User: The target is a DprA winged helix domain-containing protein from Luteitalea sp.

Target sequence: MPLHPKLQTEEGRDTMKLSGKPMRARTVGAMRPEEDLIVRMKNEFLEMPGLKLTCRQAQRLFGLDSETCTRLLGRLVELRFLLKRPDGTYLLAQ

Starting nanobody, numbered sequentially: DVQLQASGGGSVQAGGSLRLSCVASQNVFSKDIVGWYRQVPGSQRERVALIPDDNTYYAGSVEGRFTISRDNAKNSIYLQMNNLKPEDSAVYYCRASGSRIYWGQGTQVTVSS

Backbone model:
Amino acid sequence: MPLHPKLQTEEGRDTMKLSGKPMRARTVGAMRPEEDLIVRMKNEFLEMPGLKLTCRQAQRLFGLDSETCTRLLGRLVELRFLLKRPDGTYLLAQ
Amino acid sequence: DVQLQASGGGSVQAGGSLRLSCVASQNVFSKDIVGWYRQVPGSQRERVALIPDDNTYYAGSVEGRFTISRDNAKNSIYLQMNNLKPEDSAVYYCRASGSRIYWGQGTQVTVSS
């Protein structure tokens, strides 16, 4: 399961409640997996001019499950970093 | 499981050429995303060339000089590297990405000025 950041900047700390509930570790200084993945995905498109990928190709290239890959690609489209063509390919938005 | 064996590296003077080969132990190159990556010690492994389908894509730093190709009958991919520069010196890795990700062991390319 990918680590979903309610991550602050690079201060990894576990803020523990004394309620006895299992605590999700929030590591100070560790990169959130999702933000690290976003950076890696952006770099792939930036470093390879004209790269076009379908969601399935991106899943295979980055080693992601369908749900995670769809979400991250969608986020990059929302940010206008990528655009999605009618044929289902993603590429750099100019 | 699948093993990728990269070869063809060596030492060459700037302006020279090398051809890298990568042979898979199983037929993974016909359906997988295939590519070449490279790494200089102390740096992250960087993308050099990809074939995600029938199209080829290159890092901007090698475009026009390097050519990736695939021969499915031989379970092989290749990287033809022309007009080599000292900044191309690195360990080159082949990669196949499908249901799983496989890496070759790497082959050293050294370009002297």

Reply: All structures and binding effects here are computed predictions, not measurements.

User: What does A59P+G98K do to the nanobody?

Reply: It ranks worse than the starting design. A59 in CDR2 grazes target E47, M48 and P49, and G98 in CDR3 grazes target R60. The variant has no reliable docking position. Proline may strain the backbone, or lysine may repel the arginine.

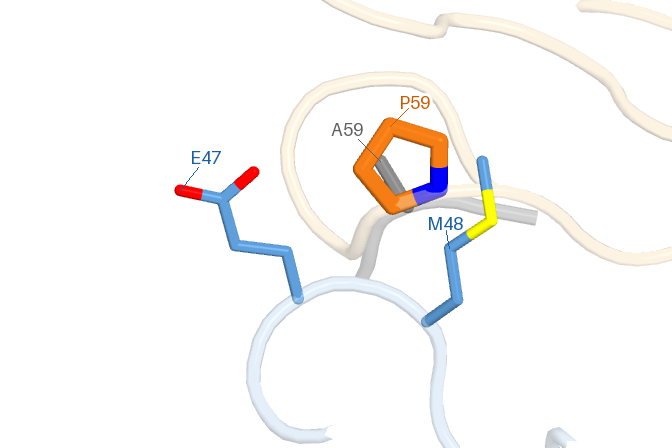
A59P beside target E47 and M48, with the old side chain gray, the new one orange and target residues blue. Throughout, dashed lines are the polar contacts of just the one model drawn; only those that persist from model to model count as bonds in the text.

User: And L50N+G98T?

Reply: This ranks far worse and cannot be placed with confidence. The nanobody's L50, in CDR2, rests against target M48 and L61. Polar asparagine probably suits that greasy patch poorly, though threonine at 98 may contribute.

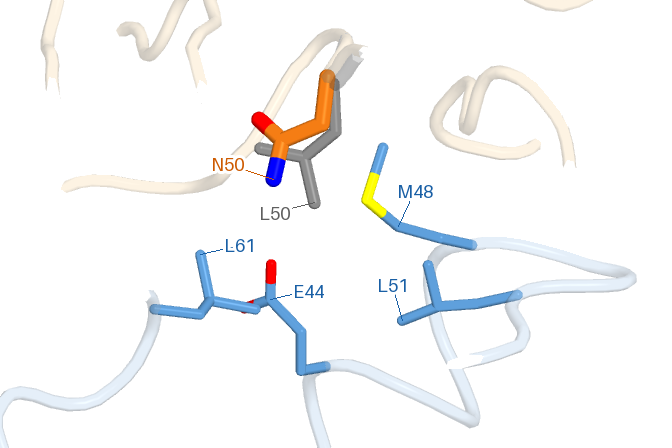
L50N overlaid on the earlier pose, near target E44, M48, L51 and L61.

User: How does Y57V+G98Y fare?

Reply: It is expected to be a much weaker binder, with no dependable pose. The ring of Y57 in CDR2 lies against target loop residues G50 and L51. Valine may be too short to cover them, while tyrosine adds bulk where glycine had no side chain.

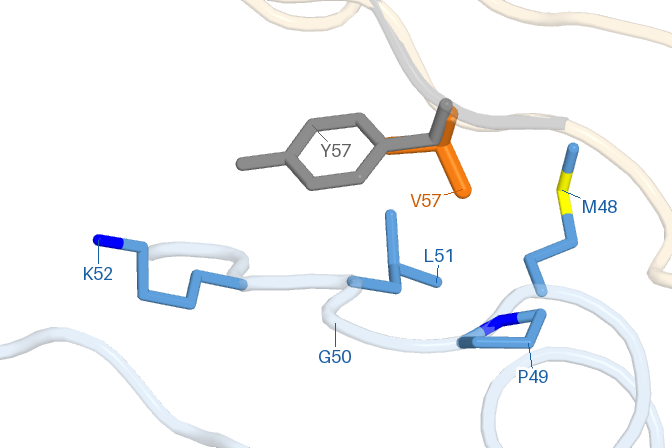
Y57V overlaid on the earlier pose, beside target M48 through K52.

User: What about P52E+G98I?

Reply: The pair underperforms in silico, and its placement is uncertain. P52 in CDR2 contacts target L53, so glutamate could put a charge against a nonpolar surface. Isoleucine might also restrict the loop at 98.

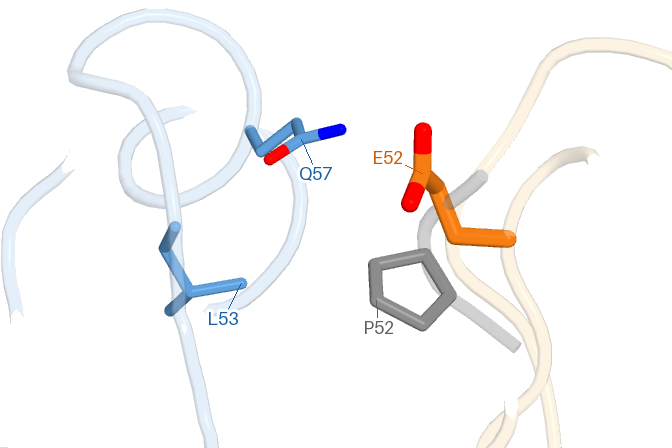
P52E overlaid on the earlier pose, near target L53 and Q57.

User: What happens with P52F+I101L?

Reply: It is predicted to diminish binding sharply, and no trustworthy pose emerges. Phenylalanine may be too large for proline's place beside target L53. I101 in CDR3 only brushes target G63, but its replacement could matter too.

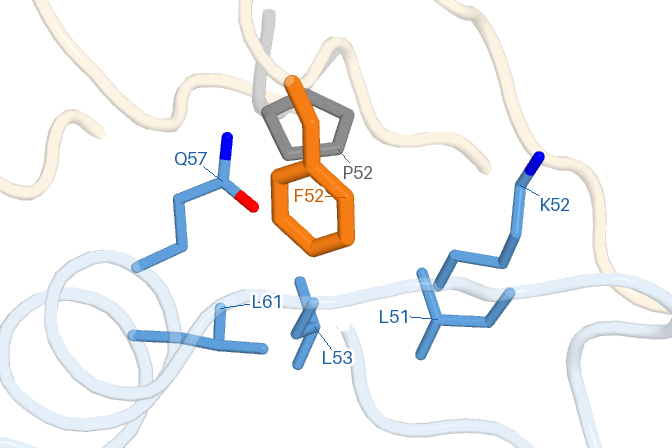
P52F overlaid on the earlier pose, near target L51, K52, L53, Q57 and L61.

User: How does K31Y+D53S compare?

Reply: It ranks worse, without a convincing docked structure. K31 in CDR1 skims target R60, and D53 in CDR2 skims target Q57. Both mutations remove a charge, but such faint contacts do not explain the result.

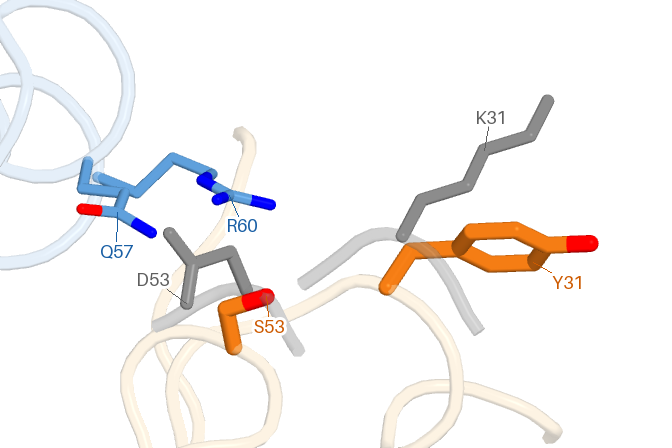
K31Y+D53S with target Q57 and R60.

User: And I33Y+P52V?

Reply: A weaker binder is expected, and the pose is unresolved. I33 in CDR1 nestles against target Q57, R60 and L61, where tyrosine may crowd the fit. Valine also replaces the proline beside target L53, and the two effects cannot be separated.

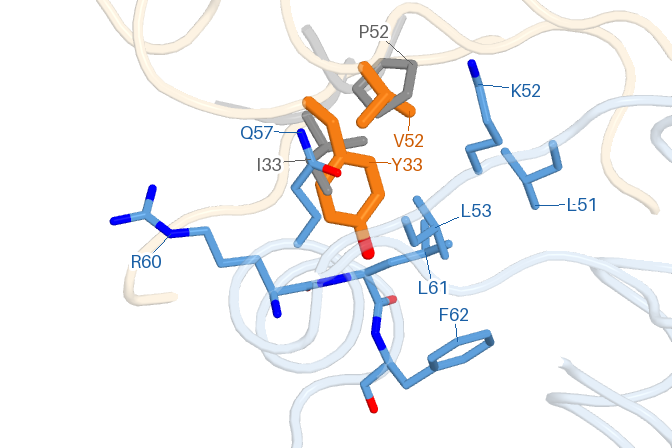
I33Y+P52V overlaid on the earlier pose, near target L51 through L53, Q57 and R60 through F62.

User: What does L50R+S97N do?

Reply: It underperforms in silico and finds no clear position on the target. Arginine brings a charge to leucine's nonpolar site by target M48 and L61, a plausible cost. S97 in CDR3 has only glancing contact with target R60 and L61.

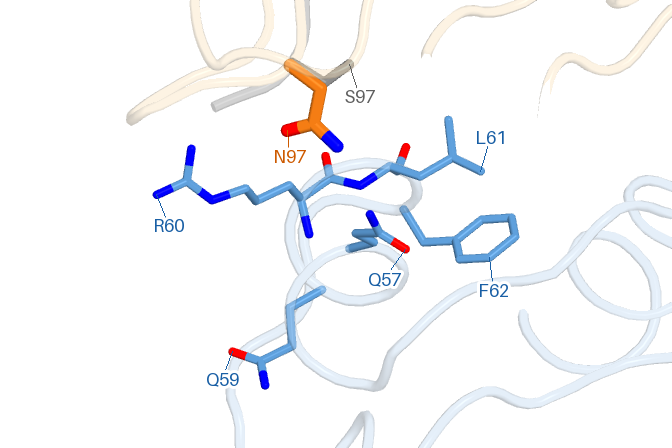
S97N overlaid on the earlier pose, near target Q57 and Q59 through F62.

User: How about L50W+S97D?

Reply: This ranks far worse, again with uncertain docking, so the starting design remains the current lead. Tryptophan is hydrophobic but much larger than leucine, suggesting that size also matters beside target M48 and L61. The new charge at 97 is another possible cause.

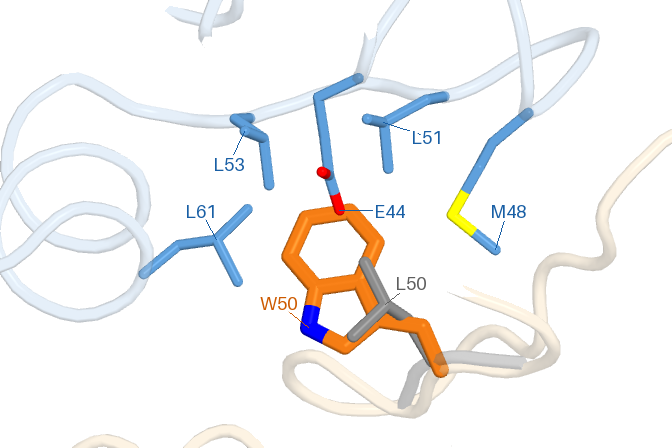
L50W overlaid on the earlier pose, near target E44, M48, L51, L53 and L61.

User: What comes of P52I+R100G?

Reply: It is predicted to boost binding greatly and becomes the current lead. The nanobody shifts, and I52 presses against target Q57, whereas proline touched target L53. Framework residue R47 loses its salt bridge to target E47 but gains packing against target L61 and a hydrogen bond to its backbone.

Isoleucine may fit well along the nonpolar part of the glutamine side chain. Position 100 in CDR3 has no consistent target contact before or after, though glycine could change the loop's flexibility. Neither mutation can be credited alone.

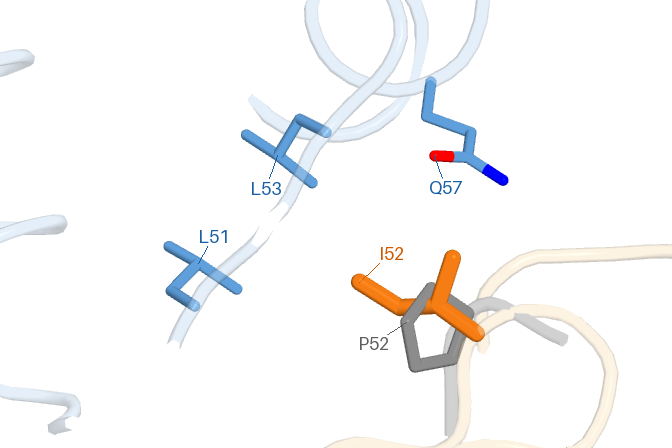
P52I near target L51, L53 and Q57, with the old nanobody overlaid on the new pose.

User: From there, what does I52Y+A59F do?

Reply: It ranks far worse than the current lead and lacks a credible pose. Tyrosine may overfill isoleucine's place against target Q57, as phenylalanine may have done earlier. A59F also adds a ring where alanine just reaches target E47, M48 and P49.

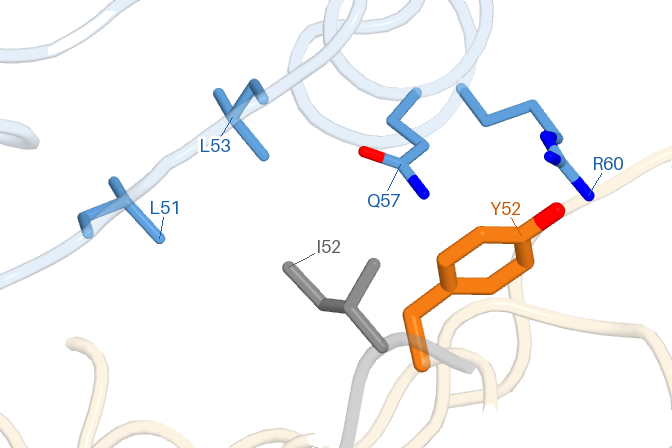
I52Y overlaid on the earlier pose, near target L51, L53, Q57 and R60.

User: And D53L+G98S?

Reply: This is expected to be a weaker binder. In the current lead, D53 hydrogen-bonds to target Q57, which leucine only grazes. The pose moves and S98 gains a backbone hydrogen bond to target R60, apparently too little to compensate.

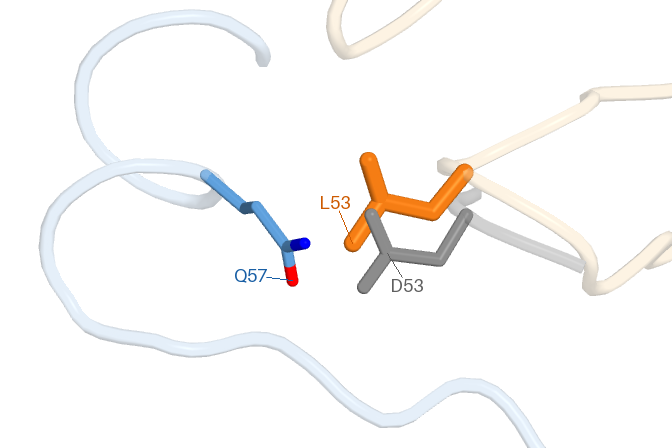
D53L beside target Q57.

User: How does K31V+I33W fare?

Reply: It underperforms in silico. I33 lies against target Q57 and L61, while W33 lies against R60 and L61 and hydrogen-bonds to the R60 backbone. The nanobody shifts, perhaps to accommodate the large ring, and position 33 loses its packing on Q57. Position 31 makes no lasting contact with either side chain.

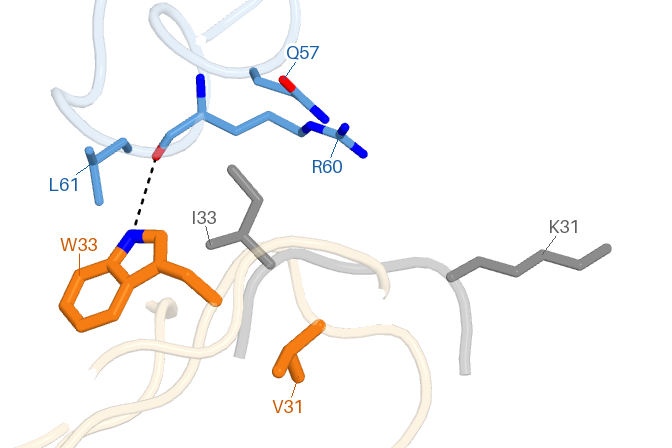
K31V+I33W with target Q57, R60 and L61.

User: What about V34A+A59N?

Reply: It ranks better and is carried forward as the current lead. Position 34 in CDR1 has no regular target contact either way, and N59 brushes target E47, M48 and P49 just as alanine did. The pose shifts, but these contacts do not account for the gain.

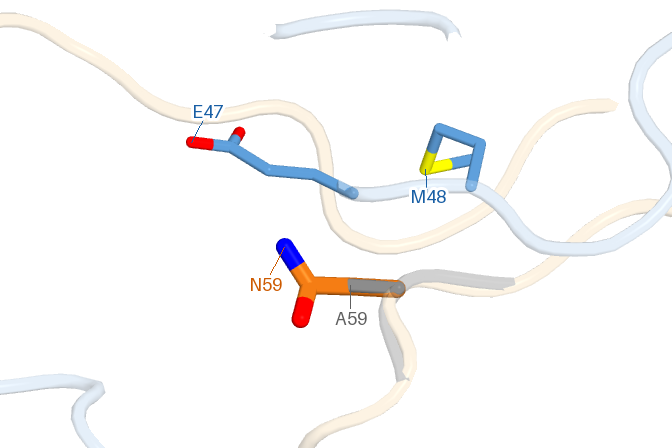
A59N near target E47 and M48, with the old nanobody overlaid on the new pose.

User: What does D53G+Y57F do?

Reply: It is predicted to diminish binding. In a shifted pose, F57 keeps tyrosine's contacts with target G50 and L51 and adds K52, while glycine forfeits the hydrogen bond to target Q57. That loss is a likely cause, as with D53L, although the missing tyrosine hydroxyl may matter.

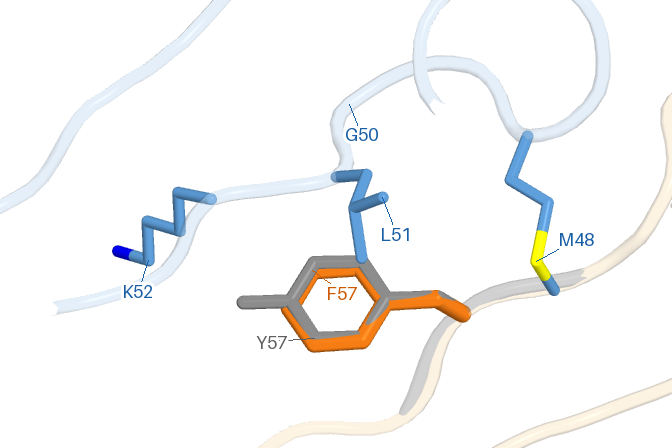
Y57F near target M48, G50, L51 and K52, with the old nanobody overlaid on the new pose.

User: And Y58W+G98N?

Reply: It ranks worse, so the current lead stands. Position 58 in CDR2 only skims target E47, M48 and P49 with either ring. The nanobody moves and N98 gains a backbone hydrogen bond to target R60, leaving the decline unexplained by these contacts.

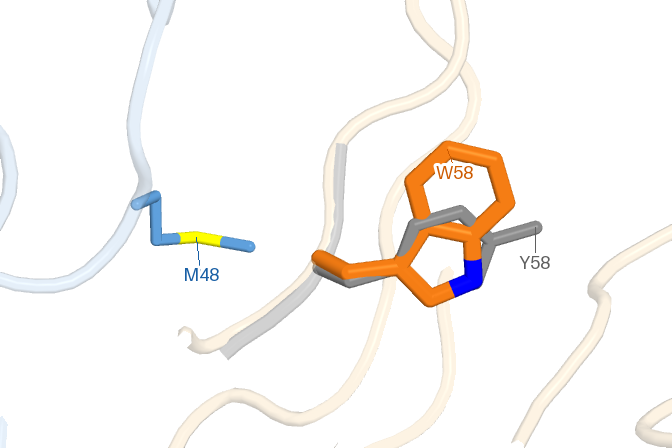
Y58W near target M48, with the old nanobody overlaid on the new pose.

User: Which design is best overall?

Reply: The one carrying V34A+P52I+A59N+R100G. It ranks far better than the start, and its predicted interface is moderately confident.

Final sequence: DVQLQASGGGSVQAGGSLRLSCVASQNVFSKDIAGWYRQVPGSQRERVALIIDDNTYYNGSVEGRFTISRDNAKNSIYLQMNNLKPEDSAVYYCRASGSGIYWGQGTQVTVSS

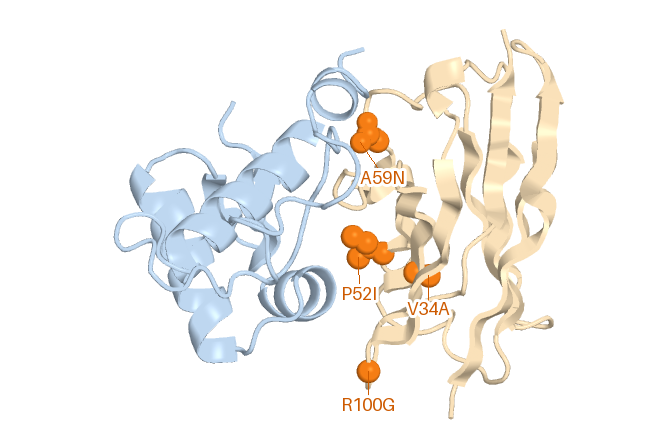
The final complex, with the target pale blue, the nanobody pale orange and side chains that differ from the start as orange spheres.

User: What does this target want from a binder?

Reply: The predictions favor medium-sized aliphatic side chains at the center: L50 against target M48 and L61, I33 against target Q57, R60 and L61, and I52 against target Q57. An aromatic ring at nanobody position 57 covers target G50 and L51.

Polar partners surround this core. The nanobody's D32 forms a salt bridge with target R60, and its D53 hydrogen-bonds to target Q57. Its R47 pairs with target E44 and leans on M48 and L61. Its R95 hydrogen-bonds to the backbone of target L61, and its G60 bonds backbone to backbone with target E47.

The predictions disfavor large rings at nanobody positions 33, 50 and 52, polar or charged replacements for L50, shrinking Y57, and removing D53. Every variant replacing G98 also ranks worse, even with an added hydrogen bond. Because all mutations come in pairs, these preferences for individual positions remain inferences.